# Designing a minibinder for UPF0102 protein ENI99_09090

The target is the UPF0102 protein ENI99_09090 from Gammaproteobacteria.

Target sequence: MPLPADAGARAEETARLFLERQGLRLVERNYRCRLGEIDLIMRDGATLAFVEVRYRRRSGFGSPAESITAAKQRRIIAAAMHFLQWKQGRKPPPCRFDVLAIAGKETQNIDWIKDAFQADF

Starting binder sequence: DYKFYEDFPEADPETTEFLKSTFERKLKRYERRHGRPPSREDLKRIERKTLKMAIILDILNSRQ

The two are predicted to dock like this:
Amino acid sequence: MPLPADAGARAEETARLFLERQGLRLVERNYRCRLGEIDLIMRDGATLAFVEVRYRRRSGFGSPAESITAAKQRRIIAAAMHFLQWKQGRKPPPCRFDVLAIAGKETQNIDWIKDAFQADF
Amino acid sequence: DYKFYEDFPEADPETTEFLKSTFERKLKRYERRHGRPPSREDLKRIERKTLKMAIILDILNSRQ
């Protein structure tokens, strides 16, 4: 029986494939620590992109892109800090935080928001 | 008043207490040194420093 979590997993896979077609390379998925989680960690050339995947069913007209709450941003930033400290050592690469919004029953409608929020490490 | 350490509901109690006590200590030190409360930007810096310390401790405890 498919559940909302199953739809989320499909959205995440769609996002990964989309980003790979754009030339990004998967580094990690579902990275988790006690302080947060990141859906996808992708390499875009020299830059690490920490990606939050948002799935929305298509609804009425004119739905604005939903911003990530400050609390969610902090949890994503925490997980990114954990990843950089654990995996990258003394010289972390440049990084950014992206949001990839997928709308509709079919995952054709993708809105990729590069550098959607910033963290000063 | 905002309490950034409440944004981590899945943190264990020790991590939450570390975040709270460390943040409050850094905030008091800032106020003593500058004679005023921190700006919004300085508050965010204190939050990030506090979070970084908690992350380092979490990593060290994981290596045990």

Every structure and binding effect described here is a computed prediction, not a measurement.

## The binder's second helix and N-terminal loop

The first mutant is Leu51Pro/Ile55Thr, in the binder's second helix. Both original residues rest on target Ala78 and Met81, and Ile55 also reaches target His82. Predicted binding is reduced, and the mutant cannot be placed reliably. Proline tends to break a helix and threonine offers less nonpolar surface, so either edit could be responsible.

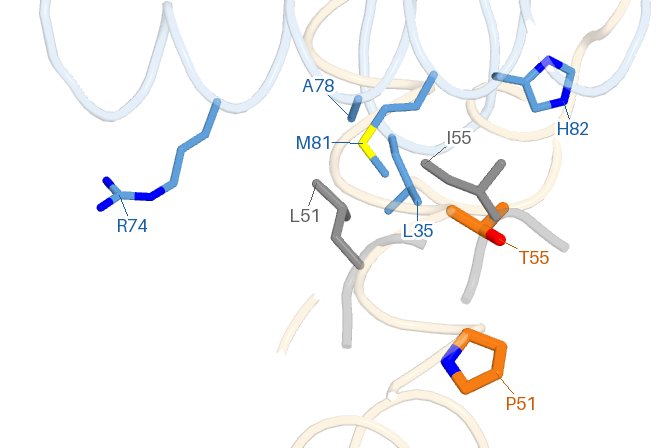
Leu51Pro/Ile55Thr is overlaid on the earlier pose near target Ala78, Met81 and His82, with old side chains gray, new ones orange and target residues blue. Each close-up shows one of several predicted models, with close polar atoms joined by dashes; only those that persist from model to model count as bonds in the text.

Phe8Val changes a binder loop residue that lies against target Leu35, Arg74 and Arg75. The calculation disfavors it and finds no dependable binding mode. Valine is probably too small to replace a ring that can cover both a leucine and the hydrocarbon stems of arginines.

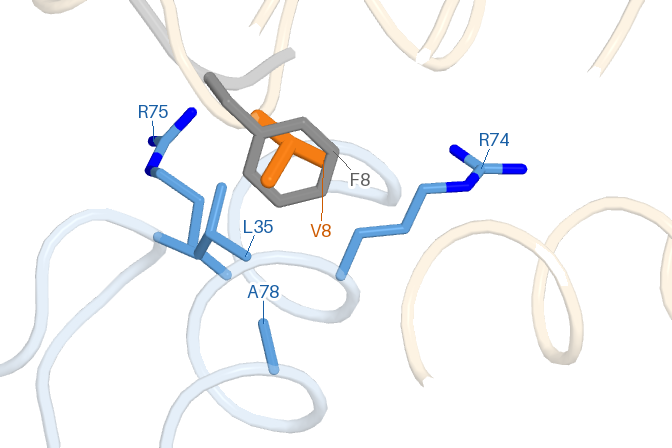
Phe8Val is overlaid on the earlier pose beside target Leu35, Arg74 and Arg75.

Leu51Arg alters just the helix leucine that meets target Ala78 and Met81. Computed binding goes down, and the docking becomes uncertain. A long, charged side chain likely suits this nonpolar patch poorly, especially with target arginines nearby.

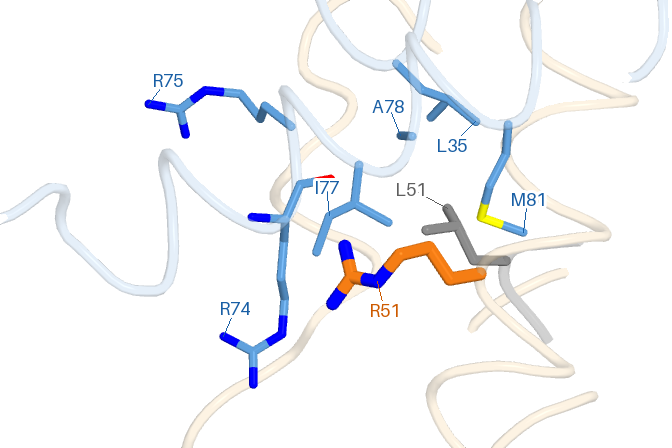
Leu51Arg is overlaid on the earlier pose among target Arg74, Ala78 and Met81.

## Around target Arg34, Arg74 and Trp86

In Tyr2Asp/Asp58Glu, the original loop tyrosine leans on target Arg74 and hydrogen-bonds to it. The helix aspartate forms a salt bridge with target Arg34 and a hydrogen bond with target His82. Predicted binding is improved, and this mutant becomes the best design so far.

Asp2 makes no lasting contact, but binder Phe4 now lies against target Arg74. Glu58 rests on target Arg34, and binder Arg48 no longer packs against target Asp120. The contacts do not clearly explain the gain, and neither edit can be credited alone.

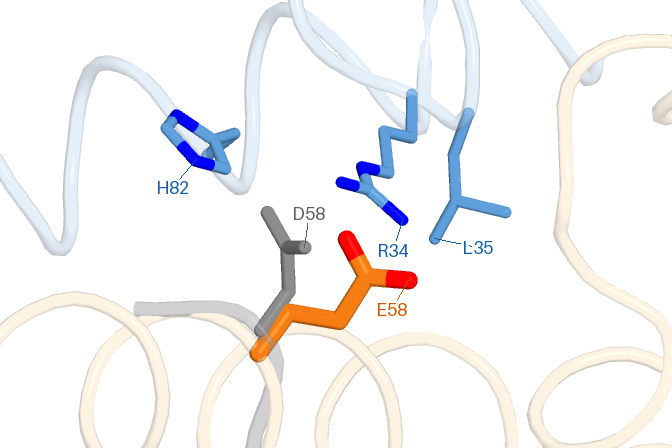
Asp58Glu is shown with target Arg34, Leu35 and His82.

Ile59Leu/Arg63Lys edits the far end of the helix, where Ile59 touches target His82, Gln85 and Trp86, and Arg63 lies on the same tryptophan. Predicted binding is weaker than for the best design so far. Both new residues keep the old partners, so the cause is unclear, though finer details of side-chain shape may matter.

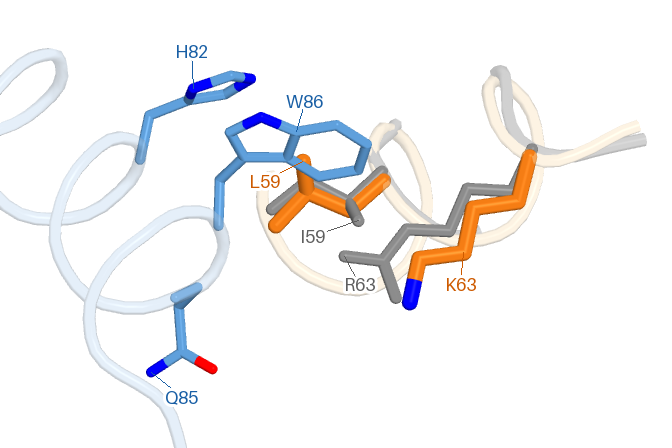
Ile59Leu/Arg63Lys is shown against target His82, Gln85 and Trp86.

Glu47Ile replaces a helix glutamate that, in the best design so far, forms a salt bridge with target Arg74. Computed binding drops sharply, and no reliable pose emerges. Isoleucine cannot balance the arginine's charge, which suggests that this pairing helps hold the helix in place.

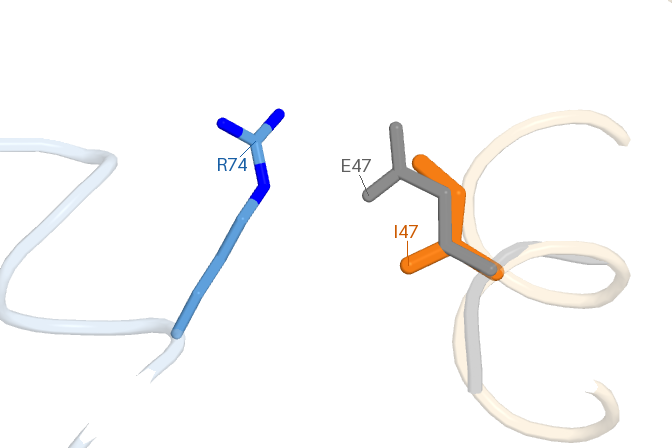
Glu47Ile is overlaid on the earlier pose next to target Arg74.

Glu47Ile/Arg48Leu combines that edit with a change to the neighboring binder arginine, which now rests on target Met81. The calculation strongly disfavors the pair and cannot settle on a placement. Glu47Ile alone does much the same, so we learn only that Leu48 does not rescue it.

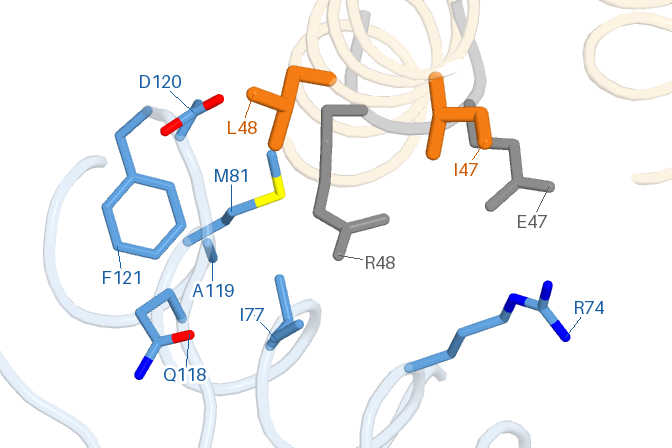
Glu47Ile/Arg48Leu is overlaid on the earlier pose near target Arg74, Ile77, Met81 and Asp120.

Glu47Phe/Arg63Gln changes the binder's salt-bridge partner for target Arg74 and the arginine lying on target Trp86. Predicted binding is much weaker, with no trustworthy model of the complex. Losing the acid at position 47 could be enough, although the effect of Gln63 cannot be separated out.

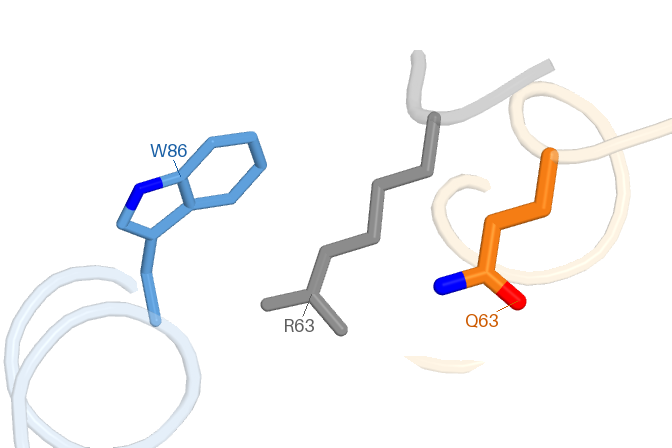
Arg63Gln is overlaid on the earlier pose beside target Trp86.

Asp7Pro alters a binder loop residue that touches target Ala71, forms a salt bridge with target Arg74 and makes a backbone hydrogen bond to target Arg75. The edit is predicted to diminish binding greatly, and the pose becomes uncertain. Proline removes the charge and restricts the backbone, and either change could unseat the loop.

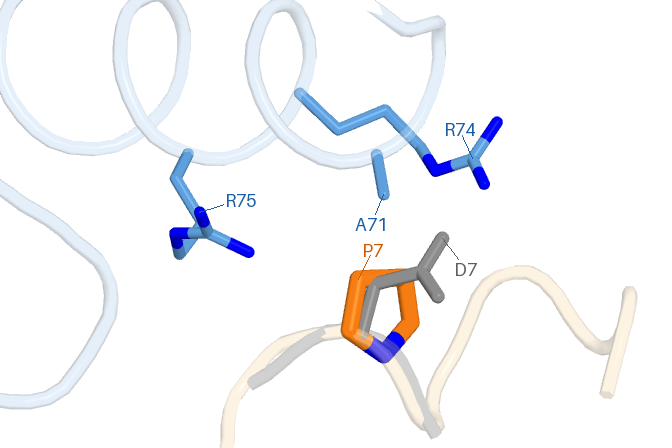
Asp7Pro is shown with target Ala71, Arg74 and Arg75.

Glu47Thr/Glu58Gly replaces two helix acids, the first paired with target Arg74 and the second resting on target Arg34. Computed binding falls steeply, and the binder finds no well-defined position. Both arginines lose a neighboring negative charge, and glycine may also loosen the helix.

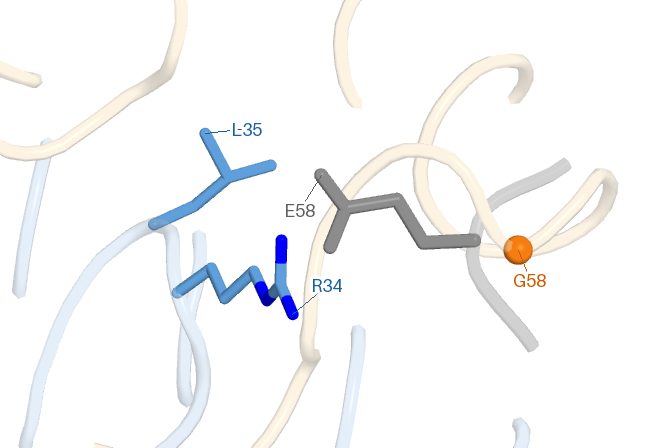
Glu58Gly is overlaid on the earlier pose near target Arg34 and Leu35.

## Beside target Leu35 and Arg34

Phe8Lys/Ala54Pro changes the loop ring that covers target Leu35, Arg74 and Arg75, along with a helix alanine that only grazes Leu35. This mutant is heavily disfavored by the calculation and lacks a reliable pose. Lysine would bring positive charge toward the arginines, while proline could distort the helix.

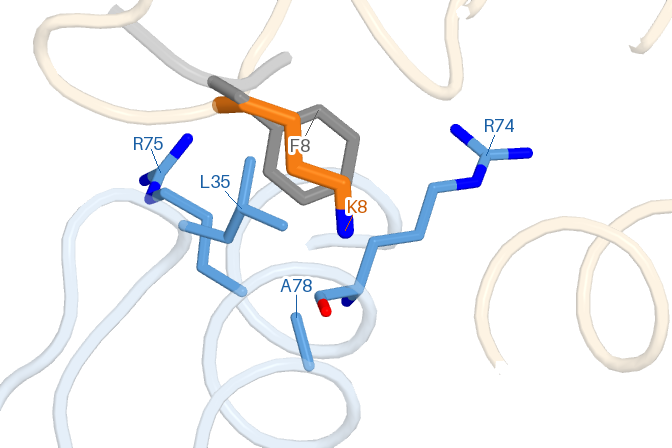
Phe8Lys is overlaid on the earlier pose among target Leu35, Arg74 and Arg75.

Phe8Asp/Ile55Glu replaces the same ring and the helix isoleucine, which at this stage contacts target Leu35, Ala78, Met81 and His82. Predicted binding is greatly reduced, and the arrangement of the complex is left unresolved. Although this target face is rich in arginine, these two positions probably need nonpolar bulk more than negative charge.

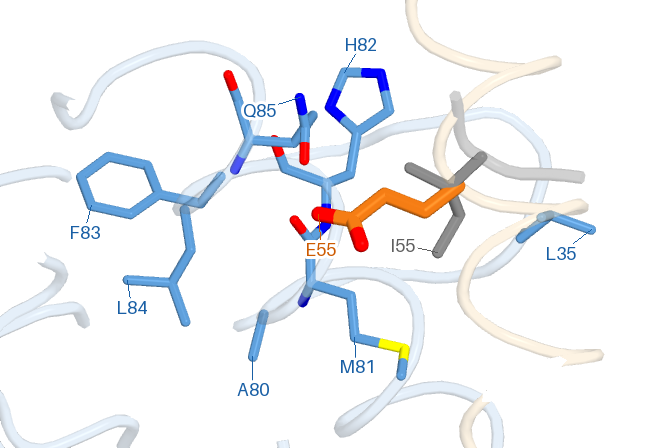
Ile55Glu is overlaid on the earlier pose near target Leu35, Met81 and His82.

Glu58Gln swaps the acid lying against target Arg34 for its amide. Computed binding goes down a long way, and no convincing pose remains. The two side chains are nearly the same size, so charge is the likely issue. This fits the starting Asp58, which also supports a defined complex.

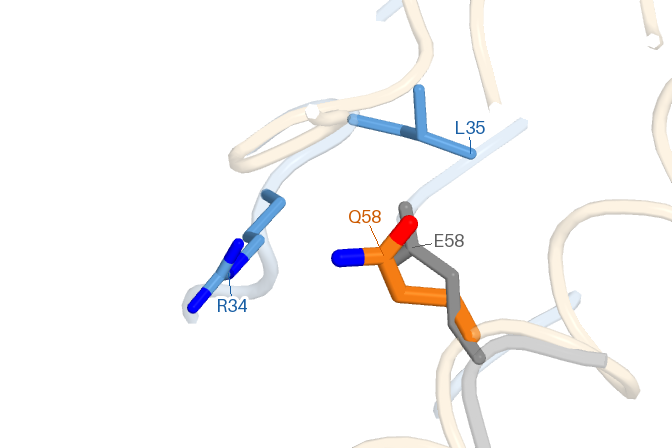
Glu58Gln is overlaid on the earlier pose beside target Arg34 and Leu35.

Asn61Arg changes a helix residue that has no persistent contact with the target. The edit is predicted to boost binding and is carried forward into the best design so far.

Arg61 sits near target Arg34, a meeting of like charges that does not itself explain the gain. Elsewhere, binder Asp12 settles against target Arg34, binder Arg48 forms a salt bridge with target Asp120, and binder Leu51 reaches target Arg74. Binder Phe4 and Phe8 stop packing on that arginine, and binder Ile55 leaves target His82. The benefit may come from this wider adjustment.

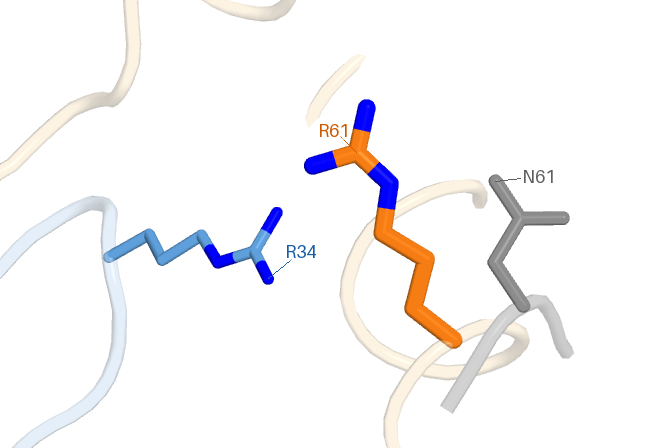
Asn61Arg is shown next to target Arg34.

## The acidic residues and the middle of the helix

Glu47Asp shortens a helix acid that, in the updated model, only brushes target Arg74. Predicted binding is far weaker, and the binder cannot be positioned with confidence. So light a contact hardly accounts for this, but aspartate has less reach and is a poorer helix former. Charge alone appears insufficient here.

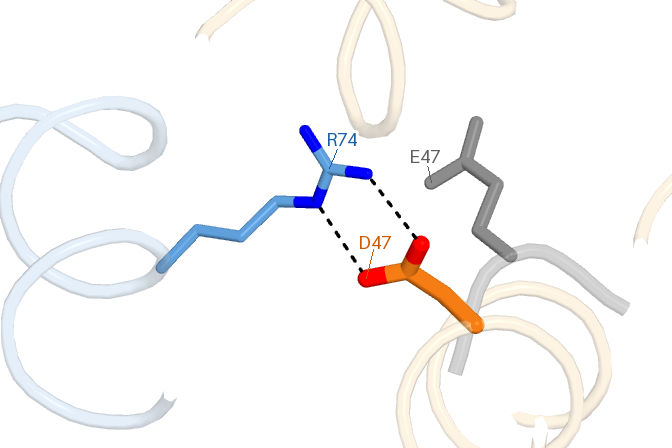
Glu47Asp is shown with target Arg74.

Glu10Lys/Arg61Lys edits a loop glutamate resting on target Arg34 and the helix arginine close to that same residue. The calculation strongly disfavors this mutant and yields no dependable complex. Reversing the charge at position 10 plausibly repels the target arginine, but Lys61 may contribute too.

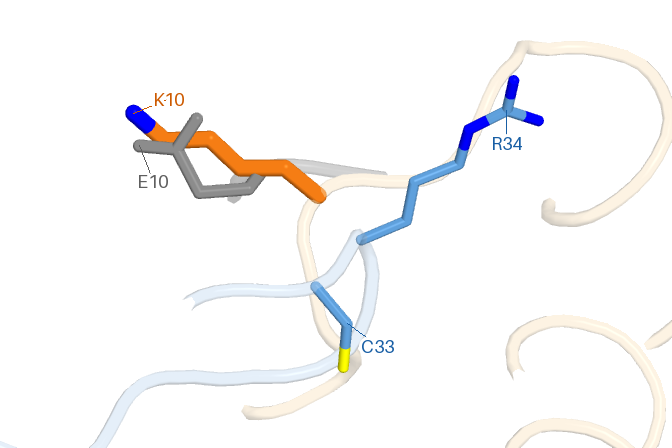
Glu10Lys is overlaid on the earlier pose near target Cys33 and Arg34.

Ala54Val enlarges the helix residue that makes glancing contact with target Leu35. Computed binding goes down substantially.

Val54 still only skims the leucine. Binder Phe8 regains target Arg74, and binder Arg48 adds packing and a hydrogen bond to the backbone of target Asp120. However, binder Leu51 loses target Arg74, and binder Lys52 loses both target Trp86 and its hydrogen bond to the Asp120 backbone. These exchanges give no clear explanation, though a branched side chain may fit this helix position poorly.

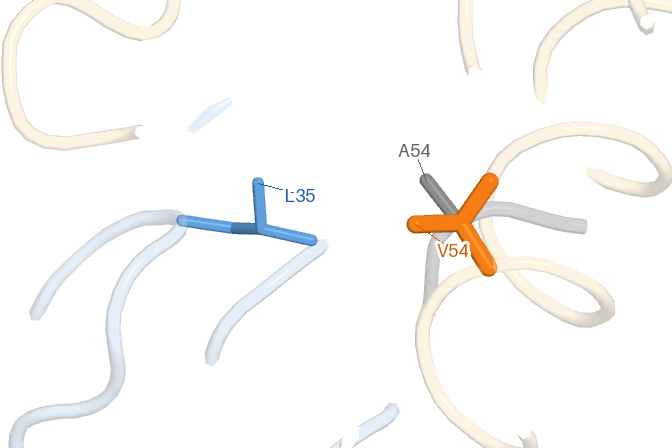
Ala54Val is shown beside target Leu35.

## Around target Ile77 and Asp120

Asp12Pro/Arg48Phe replaces two salt-bridging binder residues: the loop aspartate lies against target Arg34, and the helix arginine pairs with target Asp120. Predicted binding is greatly improved, so both edits enter the best design so far.

Pro12 still rests on target Arg34, and Phe48 lies against target Ile77 and Asp120. Binder Phe4 and Phe8 pack on target Arg74 again, and binder Lys52 meets target Met81. Proline may stiffen the loop while the ring covers nonpolar surface, but their shares in the gain are unknown.

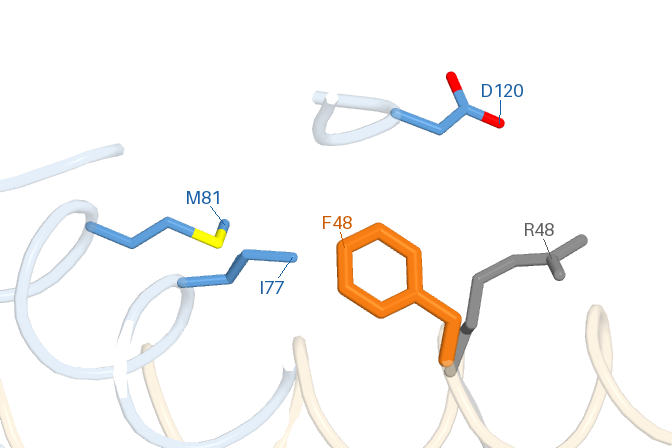
Arg48Phe is shown among target Ile77, Met81 and Asp120.

Glu47Lys reverses the charge of the helix glutamate, which once more forms a salt bridge with target Arg74. Predicted binding is much reduced.

The binder shifts, with Lys47 close to the like-charged target Arg74 and touching target Phe121. Binder Lys44 picks up target Phe121 and a salt bridge with target Asp120. Meanwhile binder Phe48 loses target Ile77 and Asp120, and binder Leu51 loses target Arg74. Replacing attraction with repulsion probably displaces the helix.

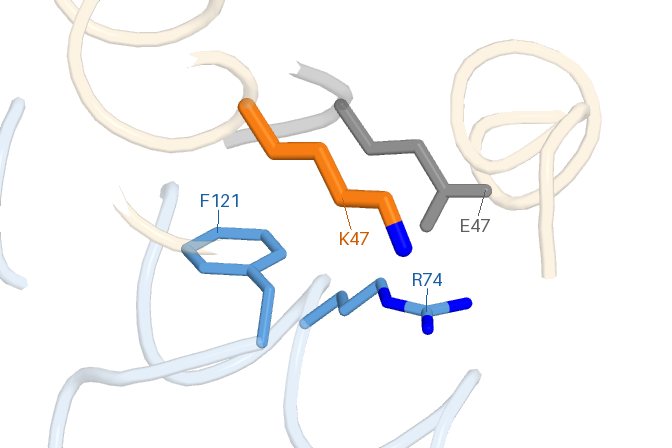
Glu47Lys is shown with target Arg74 and Phe121.

## The whole interface

The best design overall carries Tyr2Asp/Asp12Pro/Arg48Phe/Asp58Glu/Asn61Arg. Its predicted binding is far stronger than that of the starting binder, and its interface is modelled with confidence.

Final binder sequence: DDKFYEDFPEAPPETTEFLKSTFERKLKRYERRHGRPPSREDLKRIEFKTLKMAIILEILRSRQ

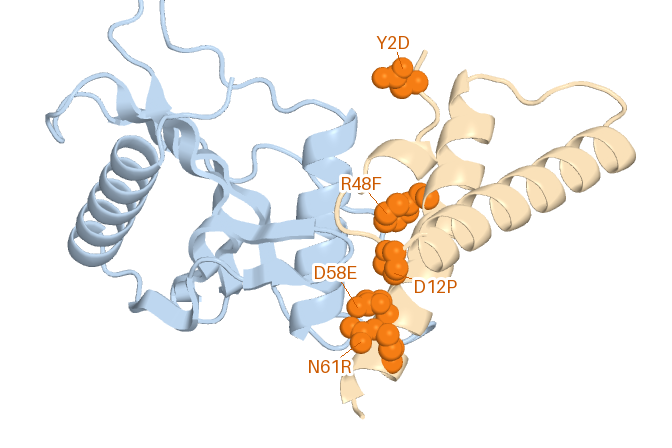
The final complex is shown with the target pale blue, the binder pale orange and side chains that differ from the start as orange spheres.

The predictions favor acids placed beside the target's arginines. Binder Asp7 and Glu47 pair with target Arg74, binder Glu58 with target Arg34, and binder Glu10 with target Arg32. Position 47 appears to need glutamate specifically, and even an amide is disfavored at 58. The evidence for Glu10 is weaker, since it is never edited alone.

Alongside these charges, the calculations favor nonpolar side chains of the right shape. Binder Phe8 covers target Leu35, Arg74 and Arg75. Along the helix, binder Leu51 lies on target Arg74, binder Ile55 on target Ala78 and Met81, and binder Ile59 on target His82, Gln85 and Trp86. Position 54 does better with alanine than with valine. Pro12 and Phe48 are favored as a pair despite the salt bridges they replace, and Arg61 is favored despite its like-charged neighbor.

The changes to avoid, by these predictions, are removing the acids at binder positions 7, 47 and 58, shrinking Phe8, and introducing charge at 8, 51 or 55. Proline is disfavored at position 7, as are both mutants that place it within the binding helix.